# Reshaping a nanobody against a Mesorhizobium carrier domain

A helical glutamate sits at the heart of this site, where a threonine, a phenylalanine and an arginine of the starting nanobody converge. It belongs to the target, a carrier domain-containing protein from an unclassified Mesorhizobium.

Target: MTLLEIEQLVLKTLNALVAEKVEVSMTTRMRDLGLDSLDYNELATAIESRLGWFVDDYKLWQYESVRHVADAVASQELRTAEPPAVRQVLE

Starting nanobody: QWQLVESGGGLVQAGGSLRLSCTASGFTGIFKTMGWYRQTAGNEREWVAFIIGSFLPFYADSVKGRFTISRDNAKNTVYLQMNSLKPEDTAVYYCAARARGSTEQSWGQGTPVTVSS

Folding the sequences together gives this model.
Amino acid sequence: MTLLEIEQLVLKTLNALVAEKVEVSMTTRMRDLGLDSLDYNELATAIESRLGWFVDDYKLWQYESVRHVADAVASQELRTAEPPAVRQVLE
Amino acid sequence: QWQLVESGGGLVQAGGSLRLSCTASGFTGIFKTMGWYRQTAGNEREWVAFIIGSFLPFYADSVKGRFTISRDNAKNTVYLQMNSLKPEDTAVYYCAARARGSTEQSWGQGTPVTVSS
């Protein structure tokens, strides 16, 4: 996927996860989105589904802006070799 | 208190199709996400497909191109159309949903699917 396609994936997914009428842009701070731990798990799973590699959920909590998340996906900084085998079961 | 009610499981020949349904009985709010998980003998429960919001679907690699998830918001129902079924798809299939404003995911009782060769 191109960087632009990754940006659109991240924006679309976040817009679907946030409360109605919250708008998401590349400069939006992640902490302003009102996301809980299940939202982050679902974001990680969405990325995995479209990119075909496993995401380290714990790292997603570290990024301050939507831009930083998109850049981390594009650079594969979030990539892990181990599947999150119990992620959805534990929640 | 609302409950998830699943249907559509059963026995099917390999290459066949099944359609699973799950309805949130008694729910009056809006679901943030709805989806399907499955559990095979001797393994952990794994995700299969889910919808974020009303229209954004995601699939596990093992089912892409064969399974289609959809949602009817007016009925608070999620569907899983399963085509080109393989014996490896044999599992108990669980509906899952998360309401807006909830920090917890809710689960159905599971519906068994057996795909024979």

All structures and binding verdicts here are predictions from modeled interfaces, not measurements. Each mutant is built on and compared with the template, the best design so far. Numbering is sequential rather than by an antibody scheme.

## 1. K32R and Y59E

Against the template, K32R with Y59E is predicted to bind far worse. In CDR1, Lys32 forms a salt bridge with target Asp39, rests on Leu17 and hydrogen-bonds to its backbone. The backbone of CDR2's Tyr59 bonds to target Ser49. The mutant has no reliable pose, and neither swap can be blamed alone.

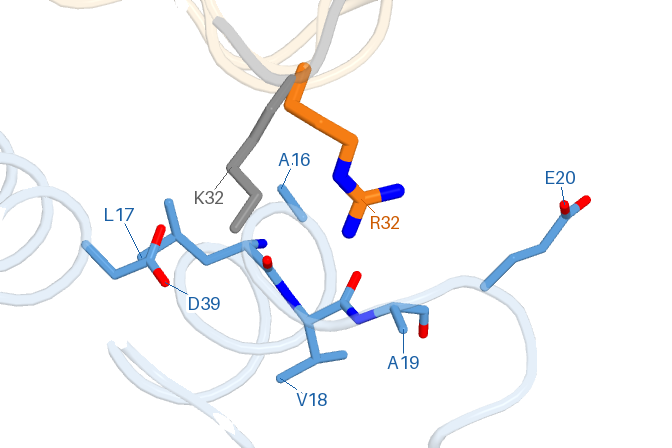
K32R, overlaid on the template's pose, with the old side chain gray, the new one orange and target residues, including Leu17 and Asp39, blue. Here and below, any dashes link polar atoms that lie close in one sampled model; the text counts only contacts that most of the models share.

## 2. I52F

In the I52F mutant, predicted recognition of the target is much poorer. Ile52 in CDR2 nestles against target Ala16 and Leu17. Phenylalanine is also hydrophobic, but yields no convincing complex, perhaps because its rigid ring does not fit.

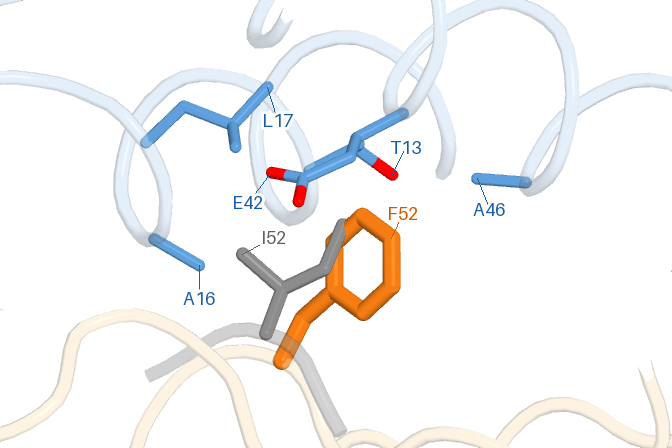
I52F beside target Ala16, Leu17 and Glu42.

## 3. R98K

Should the binder carry R98K, its affinity is expected to fall sharply. Arg98 in CDR3 forms salt bridges with target Asp36, Asp39 and Glu42 and leans on Leu38. Lysine keeps the charge, yet the pose becomes uncertain. Spanning this acidic cluster probably takes arginine's broad guanidinium group.

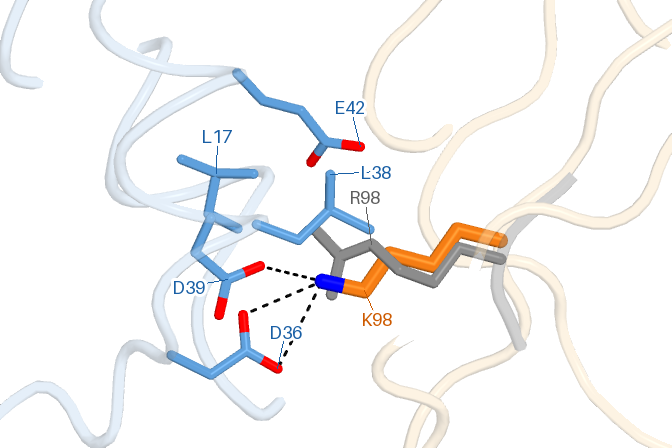
R98K among target Asp36, Asp39 and Glu42.

## 4. F58E and R98H

Pairing F58E with R98H gives far weaker predicted binding. Phe58 in CDR2 lies against target Leu9, Ala46, Ser49 and Arg50. Glutamate puts charge on that largely nonpolar surface, while histidine is shorter than Arg98 and mostly neutral. Either could explain why no dependable pose emerges.

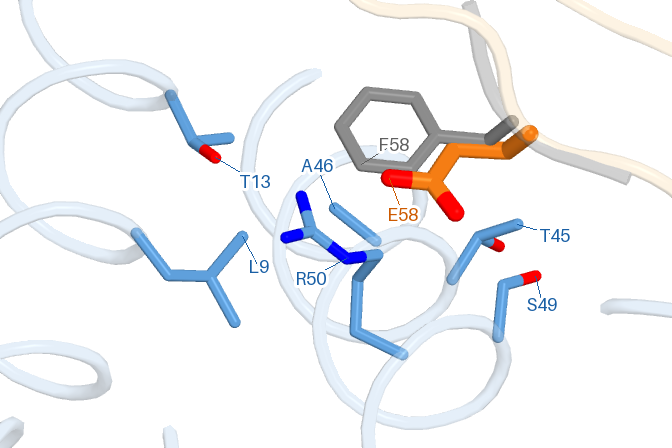
F58E near target Leu9, Ala46, Ser49 and Arg50.

## 5. T33N and E104F

With T33N and E104F, modeled recognition is much poorer. Thr33 in CDR1 touches and hydrogen-bonds to target Glu42, whereas Glu104 in CDR3 only grazes Leu38. Disturbing that bond is a plausible cause, but the mutant cannot be placed reliably and the swaps are not separated.

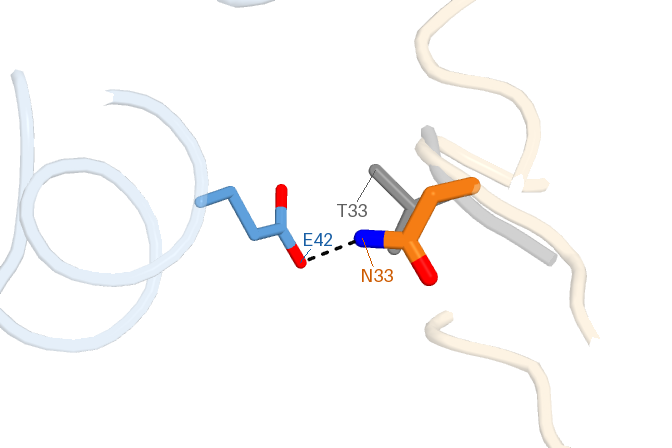
T33N next to target Glu42.

## 6. M34A

Should the binder carry M34A, its predicted affinity holds about steady. Neither methionine nor alanine at this CDR1 position makes lasting contact with the target, which fits the result. The template keeps Met34.

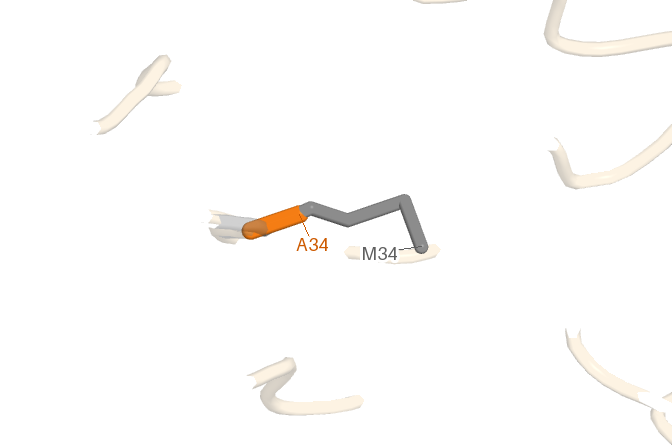
M34A, with no target residue close enough to draw.

## 7. I52F and R100I

Together, I52F and R100I are predicted to bind far worse than the template. Arg100 in CDR3 hydrogen-bonds to the backbone of target Ala16 and Val18, which an isoleucine side chain cannot do. No trustworthy pose results, but I52F does that alone, so the cost of R100I is unknown.

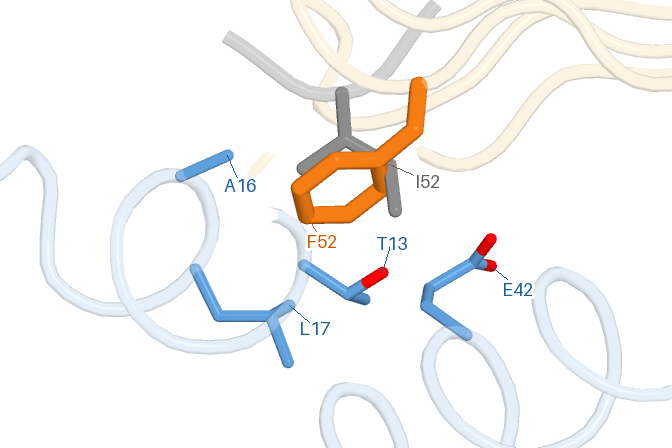
I52F with target Thr13, Ala16, Leu17 and Glu42.

## 8. Q105Y

In the Q105Y mutant, predicted recognition is far better. Gln105 in CDR3 hardly reaches target Leu38. Tyrosine lies against that leucine and hydrogen-bonds to Glu42, while binder Ile52 also gains contact with Glu42. A ring with a polar tip seems well suited to a leucine beside a carboxylate. This mutant becomes the template.

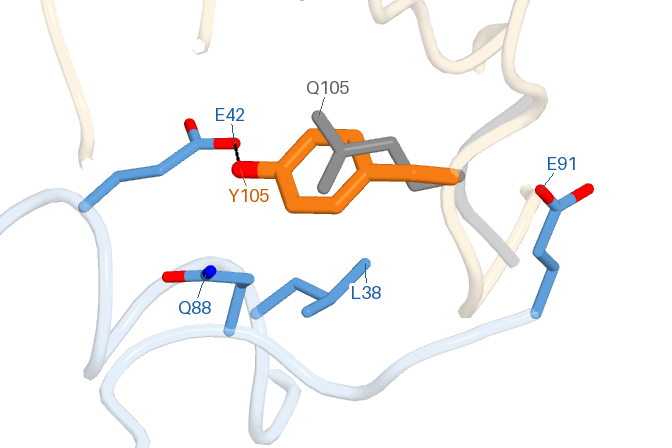
Q105Y beside target Leu38 and Glu42.

## 9. F58D

Should the binder carry F58D, its affinity is expected to drop steeply. The ring covering target Leu9, Ala46, Ser49 and Arg50 is gone, and no clear pose remains. Aspartate is probably too small and polar for this patch, even with Arg50 nearby.

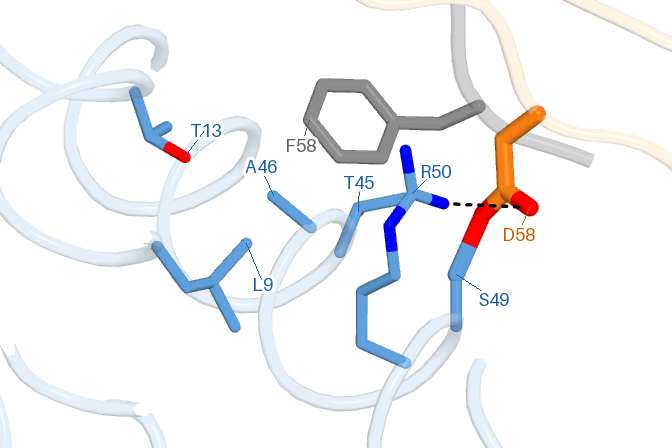
F58D facing target Leu9, Ala46 and Arg50.

## 10. L56K

L56K leaves predicted binding far below the template's. Leu56 in CDR2 rests against target Lys12, presumably along its hydrocarbon stem. The mutant's placement is unresolved, but setting one positive charge beside another is a likely problem.

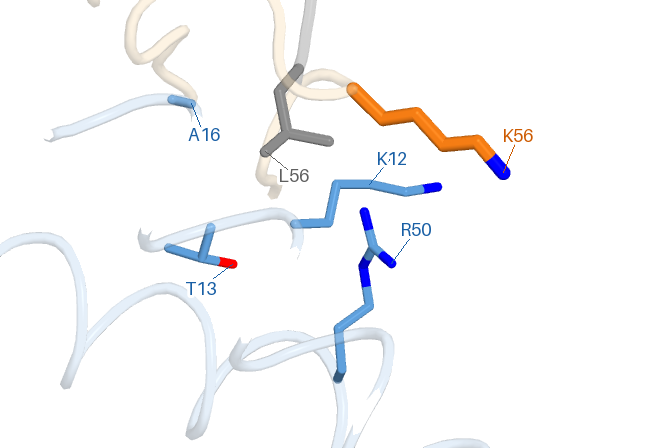
L56K, overlaid on the template's pose, near target Lys12 and Arg50.

## 11. K32Y

In the K32Y mutant, computed recognition is much poorer. Tyrosine cannot replace lysine's salt bridge to target Asp39, and its ring may crowd Leu17. With no credible pose to inspect, both explanations remain inferences.

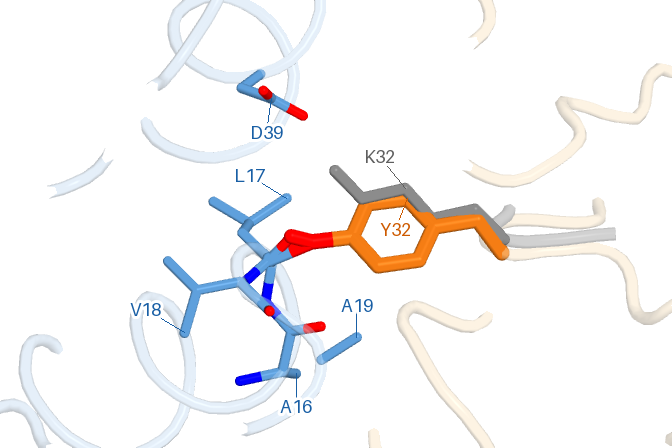
K32Y near target Leu17 and Asp39.

## 12. F58W

Should the binder carry F58W, its predicted affinity falls a long way. Tryptophan trades phenylalanine's whole patch for target Thr45, and the nanobody shifts. Binder Tyr37 and Phe55 gain contacts with target Leu90 and Lys12, respectively, but binder Trp47 loses Thr45, Phe50 loses Glu42 and Ile52 loses Ala16. The larger ring apparently cannot fit without unseating its neighbors.

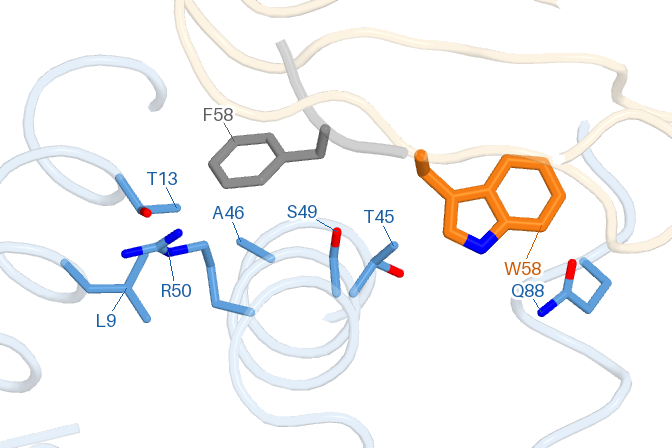
F58W with target Leu9, Thr45, Ala46 and Arg50.

## 13. R98M

Relative to the template, R98M is predicted to bind far more weakly. Methionine might still touch target Leu38, but offers no charge to Asp36, Asp39 or Glu42, and no firm pose is found. Together with R98K, this suggests that both charge and shape matter.

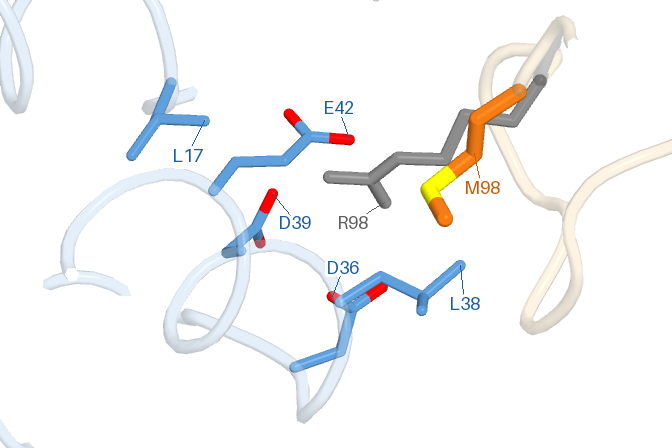
R98M, overlaid on the template's pose, among target Asp36, Asp39 and Glu42.

## 14. Y105M

In the Y105M mutant, predicted recognition is poorer. Methionine only brushes target Leu38 and Glu42, giving up tyrosine's packing and hydrogen bond, and binder Thr103 loses contact with target Asp36. A flexible nonpolar chain seems an inadequate substitute here.

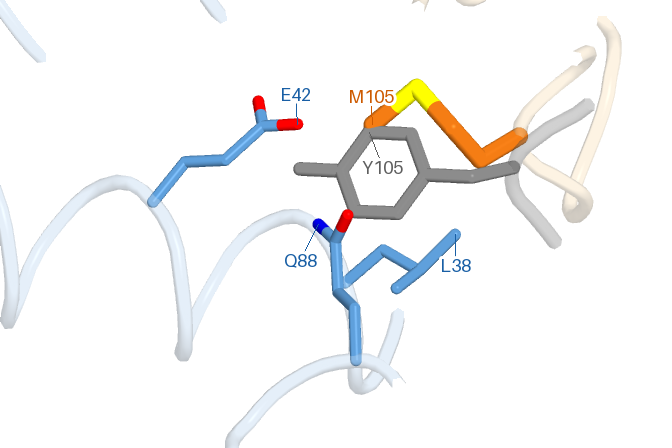
Y105M beside target Leu38 and Glu42.

## 15. T103S and E104Y

Should the binder carry T103S and E104Y, its affinity is expected to rise. In CDR3, Thr103 rests on target Asp36, whereas serine only skims Asp36 and Leu38. Binder position 104 stays peripheral, grazing Leu38 before and both Leu38 and Glu91 after. These contacts do not explain the gain, though removing a negative charge near an acidic surface may help. Both swaps enter the template.

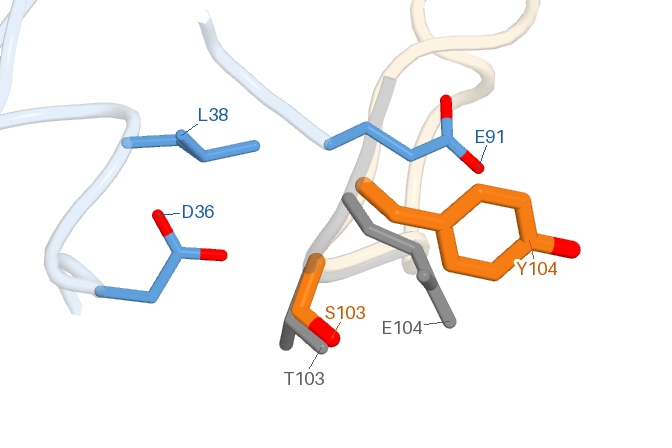
T103S and E104Y near target Asp36, Leu38 and Glu91.

## 16. I52L

I52L improves on the template's predicted binding. Leucine keeps isoleucine's contacts with target Leu17 and Glu42 but drops Ala16, so added contact is not the reason. Branching farther from the backbone may give an easier fit without phenylalanine's bulk. The swap is carried forward.

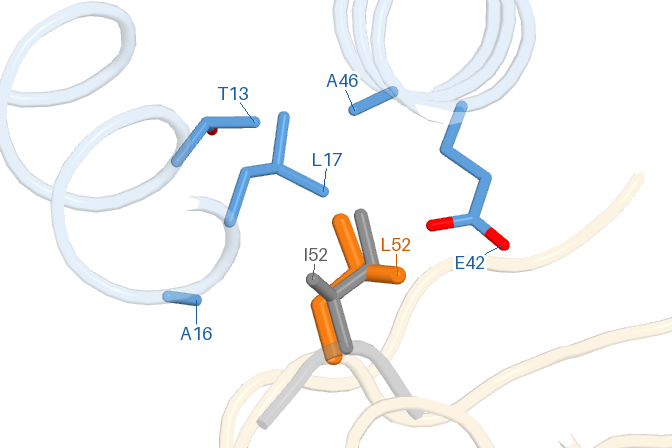
I52L beside target Ala16, Leu17 and Glu42.

## 17. Y105F

In the Y105F mutant, modeled recognition is far poorer. Tyr105 by now touches target Val89 as well as Leu38. Phenylalanine keeps both contacts and lies against Glu42, but cannot hydrogen-bond to it. Binder Trp47 also loses target Ser49. Since only the hydroxyl is removed, its bond looks important, and covering a carboxylate without it may add a penalty.

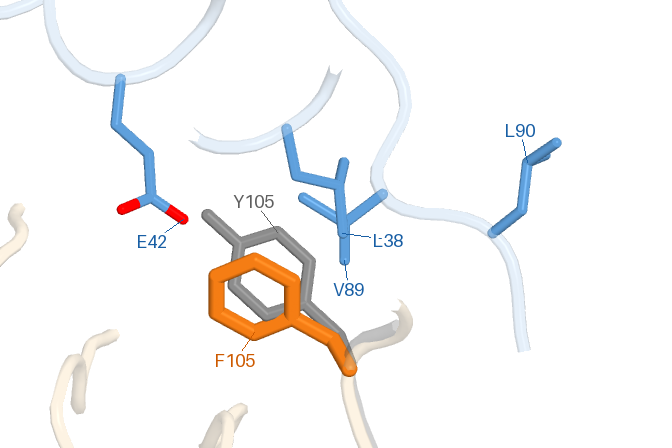
Y105F with target Leu38, Glu42 and Val89.

## 18. Y104A

Should the binder carry Y104A, its affinity is expected to stay about the same. Tyrosine scarcely meets target Leu38, and alanine is just as marginal toward Leu38 and Glu91. The gain in mutant 15 therefore probably owes more to losing glutamate, or to T103S, than to the ring. The template keeps Tyr104.

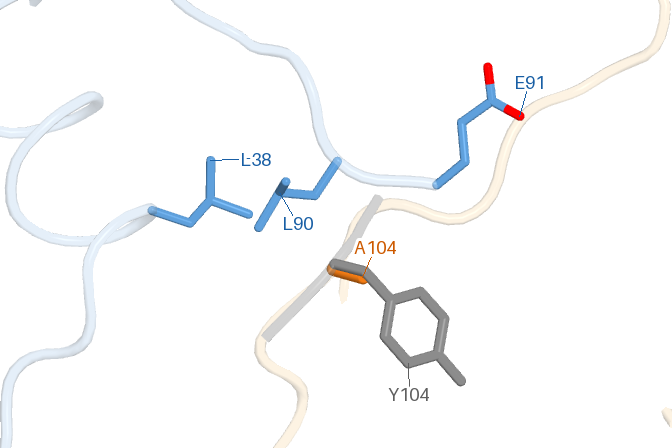
Y104A near target Leu38, Leu90 and Glu91.

## What this target wants

The best design is mutant 16, which carries I52L, T103S, E104Y and Q105Y. Its interface is modeled with confidence, and it is predicted to bind far better than the starting nanobody.

Final nanobody: QWQLVESGGGLVQAGGSLRLSCTASGFTGIFKTMGWYRQTAGNEREWVAFILGSFLPFYADSVKGRFTISRDNAKNTVYLQMNSLKPEDTAVYYCAARARGSSYYSWGQGTPVTVSS

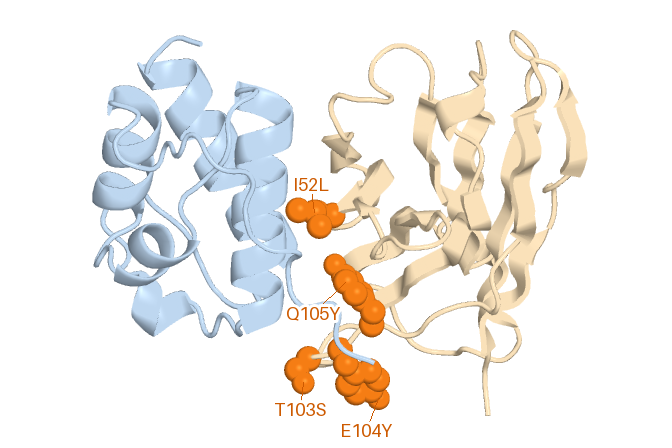
The final complex, with the target pale blue, the binder pale orange and side chains that differ from the start as orange spheres.

The predictions favor a binder that meets the target's acidic cluster with well-placed positive charges and hydrogen-bond donors. Binder Arg98 spans Asp36, Asp39 and Glu42, Lys32 pairs with Asp39, and the hydroxyl-bearing Thr33 and Tyr105 bond to Glu42. Tyr105 also covers target Leu38 and Val89.

In CDR2, they favor hydrophobic side chains of closely matched size: leucine at 52 against target Leu17, leucine at 56 against Lys12, and phenylalanine at 58 over Leu9 and Ala46. Binder Phe50 and the framework's Trp47, Lys64 and Trp107 add contacts, though no swap tests them.

The predictions disfavor replacing Arg98 or Lys32, removing the hydroxyl at 105, putting charge at 56 or 58, and adding bulk at 52 or 58. Binder positions 34 and 104, which make little or no contact, accept alanine with little predicted change.